Nanobody substitutions against a bacterial cupin

The target is a bacterial cupin type-2 domain-containing protein: MSQFVNSTMEGKNFNAVQVGKWEELLQYKNGNPFKAPGKVFLKDDLQCTGMEVSLNVFPPGISMPFYHKHRENEELYIFVKGQGEFKIDDETLEIKEGTVIRVAQEGERIWRNNSSEPLYFICIQARANTLEESNIEDGIKLDKSVEWIEK

The starting binder is a nanobody of 122 residues: QWQLVESGGGLVQAGGSLRLSCTASGFTFSKTNFGWYRQTAGNEREWVAAILSNGITNYADSVKGRFTISRDNAKNTVYLQMNSLKPEDTAVYYCAAIVQLYGGGFFFDIYWGQGTPVTVSS

Structure prediction before any mutation:
Amino acid sequence: MSQFVNSTMEGKNFNAVQVGKWEELLQYKNGNPFKAPGKVFLKDDLQCTGMEVSLNVFPPGISMPFYHKHRENEELYIFVKGQGEFKIDDETLEIKEGTVIRVAQEGERIWRNNSSEPLYFICIQARANTLEESNIEDGIKLDKSVEWIEK
Amino acid sequence: QWQLVESGGGLVQAGGSLRLSCTASGFTFSKTNFGWYRQTAGNEREWVAAILSNGITNYADSVKGRFTISRDNAKNTVYLQMNSLKPEDTAVYYCAAIVQLYGGGFFFDIYWGQGTPVTVSS
């Protein structure tokens, strides 16, 4: 089996990786501490300091077996393809392509792929309450010339 | 110990048909979801079809209307009937058992057969 996540370049201020096709995740078990198929964490390969990102596939008919919450991190779930069901506290939401759900630390969440096709999603977690004062002004325009490589 | 044994692959002309079989042992078959996946040389394994324990099925767009997945709980066997085969269907076909887990921090696992080659000639 090939590595699913391959470092392609790193520099002082960046790390880049190439990931395989999402369908491959079901063959790969080394992407998380549980050695489970269908999930890879990217934080360590990218040396992230402010967030964790996972790429996920739930095969047809697979559910999370329990509700959970977090101590300090909020989570963002981005459902890219497939169908399912997301429960949060006392609410039930349909999952479909383009469903995006932010869950606060205390949100008691569980989800499932109750369909007969695969469910693909990205989960991002970061420490809550760190963007309260951030906005577009955090960006800094530079007066560098812009040239793109031809060919 | 579990086992998944695929059979029924081979060489067939375009427009022809094949029926793949996957006999499973070491699973609670009637409670297990199954799927068929396929892999061409130099590429990743792609999903083809799935059948849930309750009998609900689904298919990748590229095979809808041509392939049919079914199961026989009495024989612990999953089938893939492949009709109107095209050269693009040439691949090694893998049976997969998809098992829901409830303990130990894991929530599912997937078990693969060894694969059965299918070659569709033009």

The site consists mostly of loops, including the target's Phe34 to Gly38, Pro59 to Phe66 and Asn114 to Pro118. A strand contributes Phe58, and a helix contributes Leu26 and Gln27. The nanobody meets this surface with its three binding loops, CDR1 to CDR3, and part of its framework. Residues are numbered sequentially along each chain, not by an antibody scheme.

All structures and effects described here come from computation, and none from experiment. Each variant is built on the best design so far, the incumbent, and compared with it.

Variant 1. G105E puts a glutamate in CDR3, where the binder's Gly105 only grazes the target's Phe34. Under this substitution, the interface is predicted to become neither stronger nor weaker. Glu105 does rest against Phe34, but an acidic side chain probably gains little from an aromatic ring. The starting design remains the incumbent.

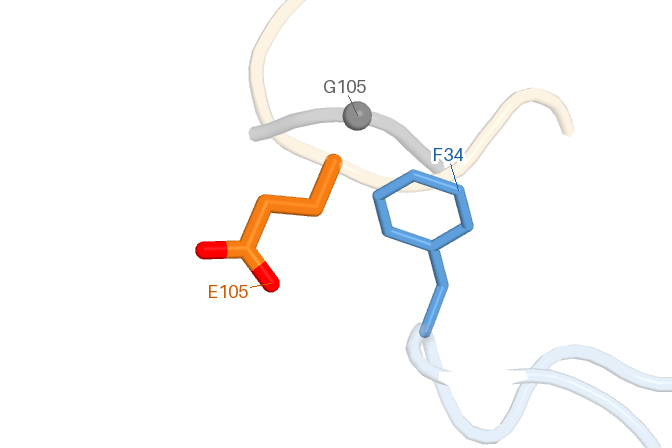
G105E beside the target's Phe34, with the old residue in gray, the new one in orange and the target in blue. Here and below, any dashes link polar atoms that lie close in one sampled model; a bond that most other predictions lack is treated as absent in the text.

Variant 2. Q100T shortens a CDR3 glutamine that lies against the target's Ile62 and Ser63 and hydrogen-bonds to the Ser63 backbone. Introducing it decreases predicted affinity, so Gln100 stays. The variant has no reliable placement on the target, but threonine is plausibly too short to reach the same backbone partner.

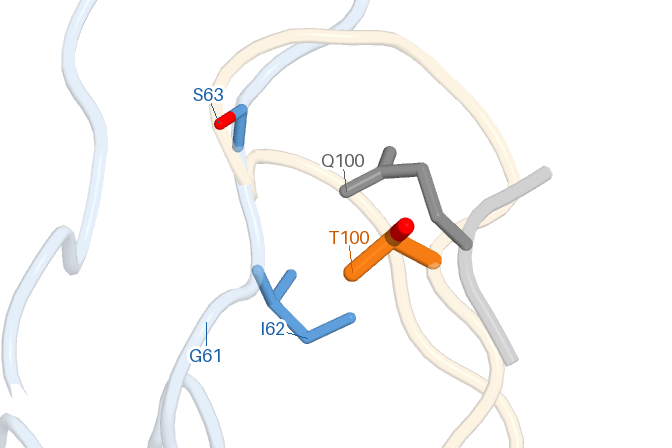
Q100T overlaid on the incumbent's pose, with the target's Gly61, Ile62 and Ser63.

Variant 3. L52G and N58L both alter CDR2. The binder's Leu52 covers the target's Pro60, Gly61 and Ser116, while its Asn58 touches and hydrogen-bonds to that same serine. The predicted outcome is a loss of affinity, and the pair is dropped. The new contacts are uncertain. Losing leucine's packing or asparagine's hydrogen bond could each be responsible.

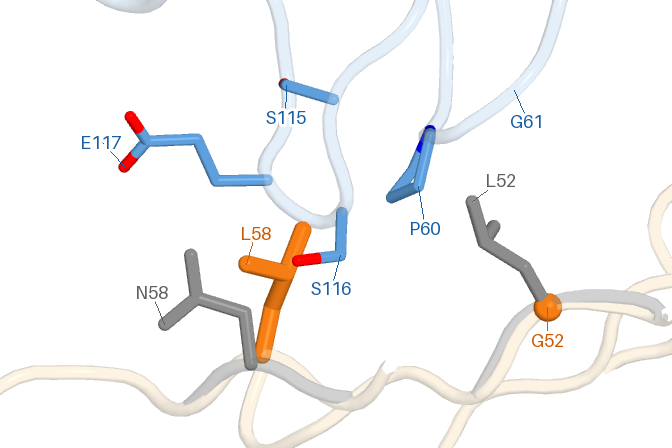
L52G and N58L overlaid on the incumbent's pose, near the target's Pro60, Gly61 and Ser115 to Glu117.

Variant 4. I56K replaces a CDR2 isoleucine that just brushes the target's Ser116. For this variant, the computed strength of binding grows, and it becomes the incumbent. Lys56 makes only glancing contact with the target's Asn114 and Ser116, while the binder's Asn58 now meets the target's Glu117. Lysine may suit this lightly buried position near an acidic residue better than a hydrophobic side chain does, although no salt bridge appears.

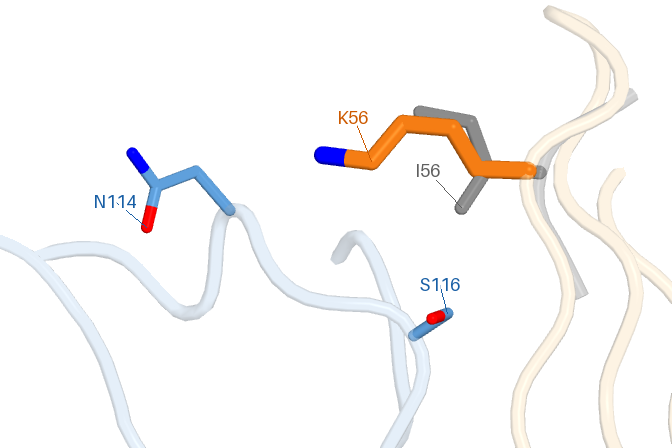
I56K with the target's Asn114 and Ser116.

Variant 5. F107L exchanges an aromatic ring for a branched side chain in CDR3, where Phe107 sits against the target's Phe58, Met64 and Pro65. Under F107L, the interface is expected to weaken, so Phe107 is retained. Leucine reaches the same partners, which leaves the difference unexplained by contacts alone. The larger, flatter ring probably fills this hydrophobic patch more completely.

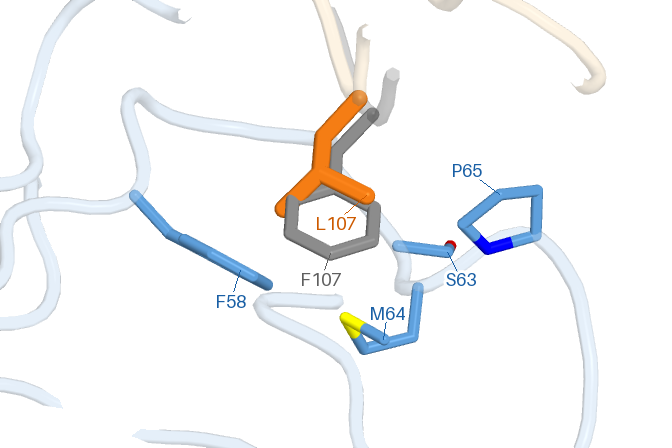
F107L among the target's Phe58, Ser63, Met64 and Pro65.

Variant 6. G105D places an aspartate at the binder's Gly105, which still only skims the target's Phe34. Introducing it leaves predicted affinity about the same, and the incumbent holds. Asp105 leans on Phe34 as glutamate does, suggesting that this added contact is worth little by itself with either acid.

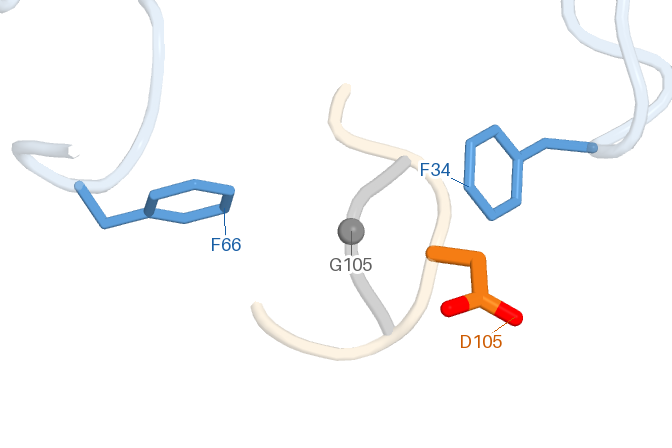
G105D with the target's Phe34 and Phe66.

Variant 7. Q100M swaps in methionine for the binder glutamine that contacts the target's Ile62 and bonds to the Ser63 backbone. The predicted outcome is a large loss of affinity, and the substitution is discarded. No dependable bound structure emerges. Methionine has roughly glutamine's length without its amide, while threonine is polar but short, so the two results suggest that this position needs both reach and hydrogen bonding.

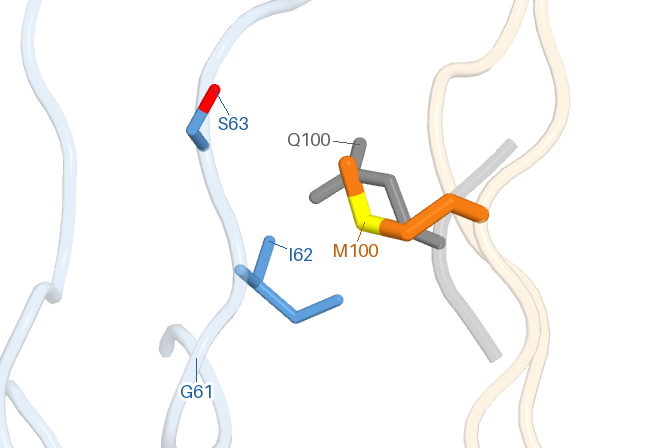
Q100M with the target's Gly61, Ile62 and Ser63.

Variant 8. F107M and D109P come together in CDR3. The binder's Phe107 occupies the patch around the target's Met64 and Pro65, and its Asp109 forms a salt bridge with the target's Lys29. For this variant, modelled binding strength shrinks sharply, and neither substitution is kept. How it would sit on the target is unclear. It gives up a ring and a charge, and proline may also distort the loop, but these effects cannot be separated.

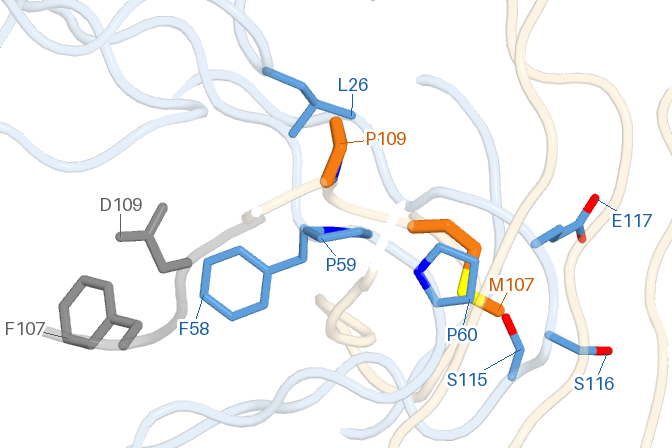
F107M and D109P overlaid on the incumbent's pose, with target residues including Leu26, Phe58, Pro59 and Pro60.

Variant 9. L52F enlarges the CDR2 leucine that lies over the target's Pro60, Gly61 and Ser116. Under L52F, the interface is predicted to become much weaker, so Leu52 stays. Without a trustworthy pose, the reason is a guess: a rigid ring may not fit so close to the target's backbone.

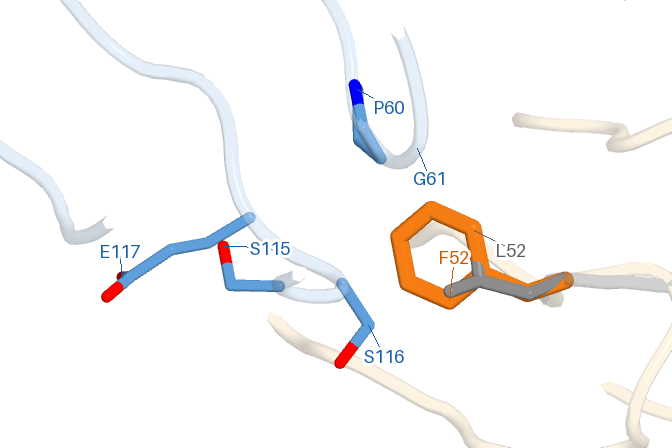
L52F overlaid on the incumbent's pose, near the target's Pro60, Gly61 and Ser115 to Glu117.

Variant 10. F106V trims a CDR3 phenylalanine that rests on the target's Phe34 and Ala36. Introducing it increases predicted affinity, and Val106 joins Lys56 in the incumbent. Valine keeps both partners, so the contacts offer no clear explanation. A compact, beta-branched side chain may fit more easily here or steady the loop. Shrinking the neighboring Phe107 has the opposite computed effect, a reminder to judge each position separately.

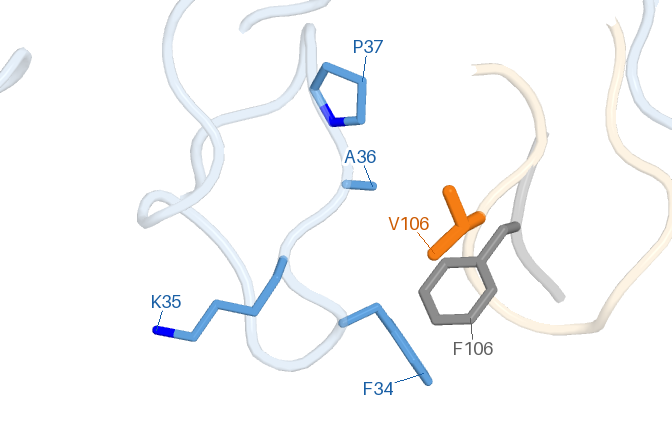
F106V beside the target's Phe34, Lys35, Ala36 and Pro37.

Variant 11. N58G and G105E change CDR2 and CDR3 at once. The binder's Asn58 lies against the target's Ser116 and Glu117, while its Gly105 faintly touches the target's Phe34 and Ala36. The predicted outcome is a gain of affinity, and both substitutions carry forward. Gly58 hardly reaches Ser116, and Glu105 settles on Phe34. Elsewhere, the binder's Lys56 gains packing against the target's Ser116, as does its Phe107 against the target's Phe58. Since G105E alone is neutral in the starting design, N58G may be helping CDR2 settle, but it is never tried alone and the gain could depend on the combination.

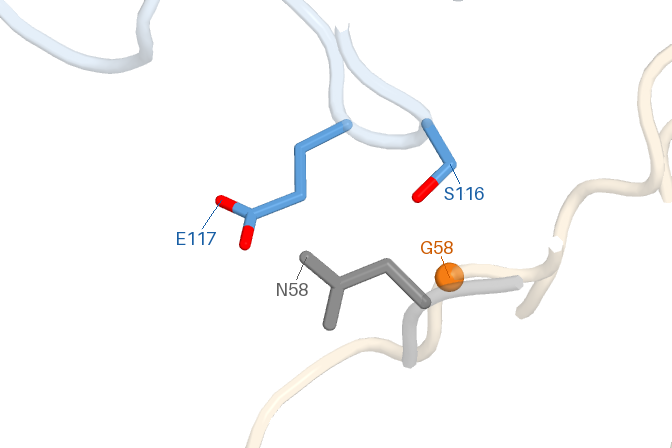
N58G with the target's Ser116 and Glu117.

Variant 12. N33F replaces a CDR1 asparagine that hydrogen-bonds to the backbone of the target's Pro60. For this variant, computed binding strength persists at about the same level, and Asn33 stays. Phe33 lies against the target's Gly61 and Ile62. The target's Ser116 loses packing from the binder's Leu52 but gains it from Trp47, and the binder's Glu44 sits near the like-charged target residue Glu23 instead of Glu24. The new packing seems to roughly offset the lost bond.

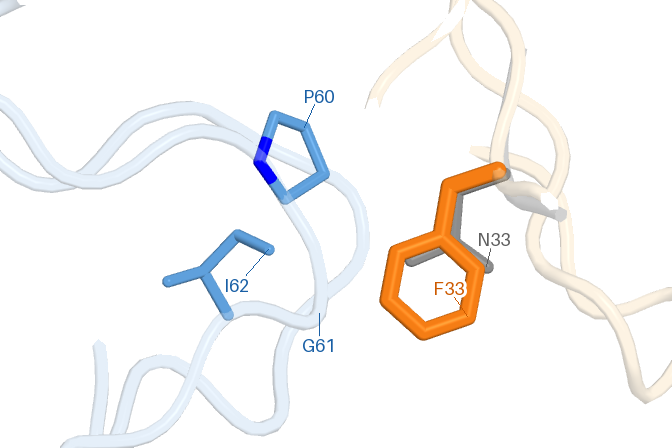
N33F with the target's Pro60, Gly61 and Ile62.

Variant 13. Y102H changes a CDR3 tyrosine that, in the incumbent, only brushes the target's Pro65. Under Y102H, the modelled interface becomes neither stronger nor weaker, and the incumbent stands. Histidine touches Pro65 just as lightly, so neither ring appears to contribute much.

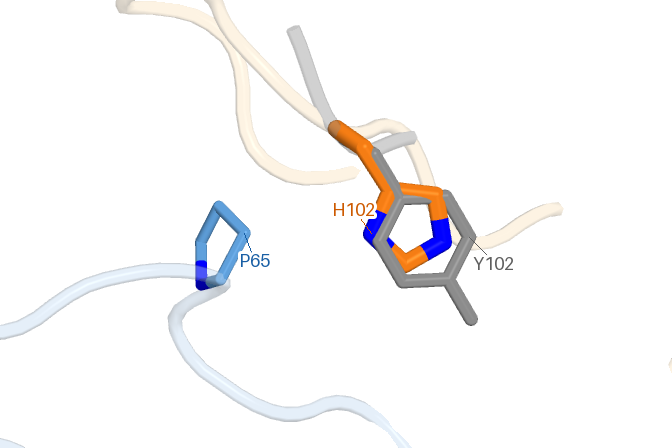
Y102H beside the target's Pro65.

Variant 14. V99S and F108S put two serines into CDR3. The binder's Val99 grazes the target's Ile62, and its Phe108 nestles among the target's Leu26, Pro37, Pro59 and Ile62. Introducing the pair greatly decreases predicted affinity, and it is set aside. The bound arrangement is uncertain. Removing a ring from such hydrophobic surroundings is the likelier cause, though Val99 could matter for the loop's shape.

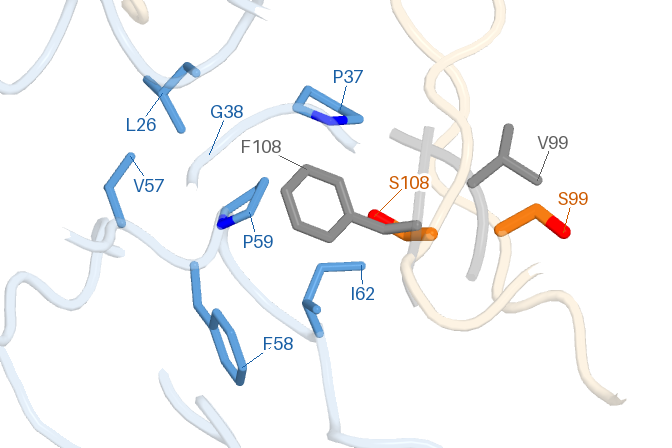
V99S and F108S with target residues including Leu26, Pro37, Pro59 and Ile62.

Variant 15. T57Y and D109W add aromatic side chains to CDR2 and CDR3. The binder's Thr57 hydrogen-bonds through its backbone to the target's Ser116, and its Asp109 pairs with the target's Lys29. The predicted outcome is essentially no change in affinity, so neither is adopted. Tyr57 keeps the backbone bond, while Trp109 trades the salt bridge for packing against the target's Lys29 and Pro37. The binder's Lys56 gains a hydrogen bond to the target's Asn114 backbone, but its Asn33 loses the bond to Pro60, and both Leu52 and Lys56 lose their packing against Ser116. These changes may simply cancel.

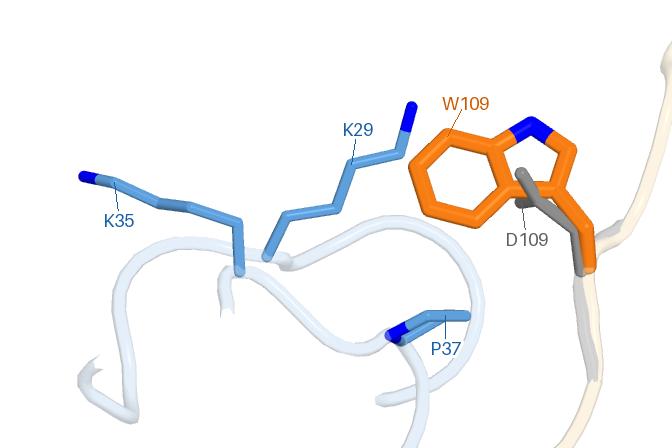
D109W with the target's Lys29, Lys35 and Pro37.

The best design overall is variant 11, which carries I56K, N58G, G105E and F106V. Its interface is modelled with confidence, and it is predicted to bind far better than the start.

Its sequence is: QWQLVESGGGLVQAGGSLRLSCTASGFTFSKTNFGWYRQTAGNEREWVAAILSNGKTGYADSVKGRFTISRDNAKNTVYLQMNSLKPEDTAVYYCAAIVQLYGGEVFFDIYWGQGTPVTVSS

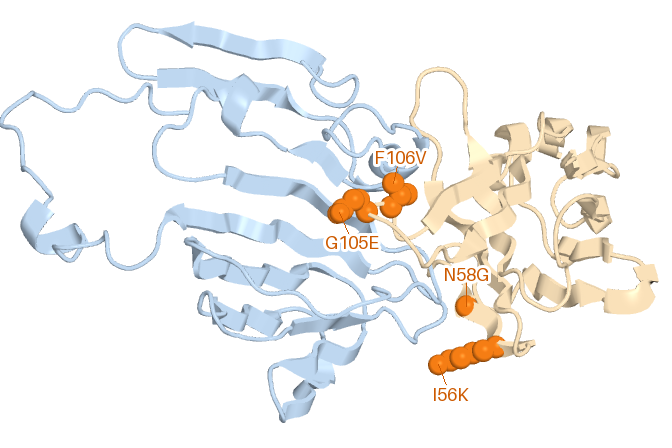
The final complex, with the target in pale blue, the binder in pale orange and the side chains that differ from the start as orange spheres.

Against this target, the predictions favor a hydrophobic CDR3 supported by well-placed polar contacts. The binder's Phe107 covers the target's Phe58, Met64, Pro65 and Phe66, and does better than leucine. Its Phe108 spans the target's Leu26, Pro37, Pro59 and Ile62 and looks worth keeping, though it is changed only as part of a pair. Binder position 106 prefers compact valine to phenylalanine, and position 100 favors glutamine, whose amide reaches the target's Ser63 backbone.

In CDR2, the predictions favor leucine at 52 over the target's Pro60 and Gly61, lysine at 56 beside the target's Ser116, and glycine at 58, at least alongside Glu105. Binder positions 33, 102 and 105 tolerate the substitutions tried, as do 57 and 109 when changed together to tyrosine and tryptophan. The changes to avoid are phenylalanine at 52, threonine or methionine at 100, leucine at 107, and the pairs L52G with N58L, F107M with D109P, and V99S with F108S.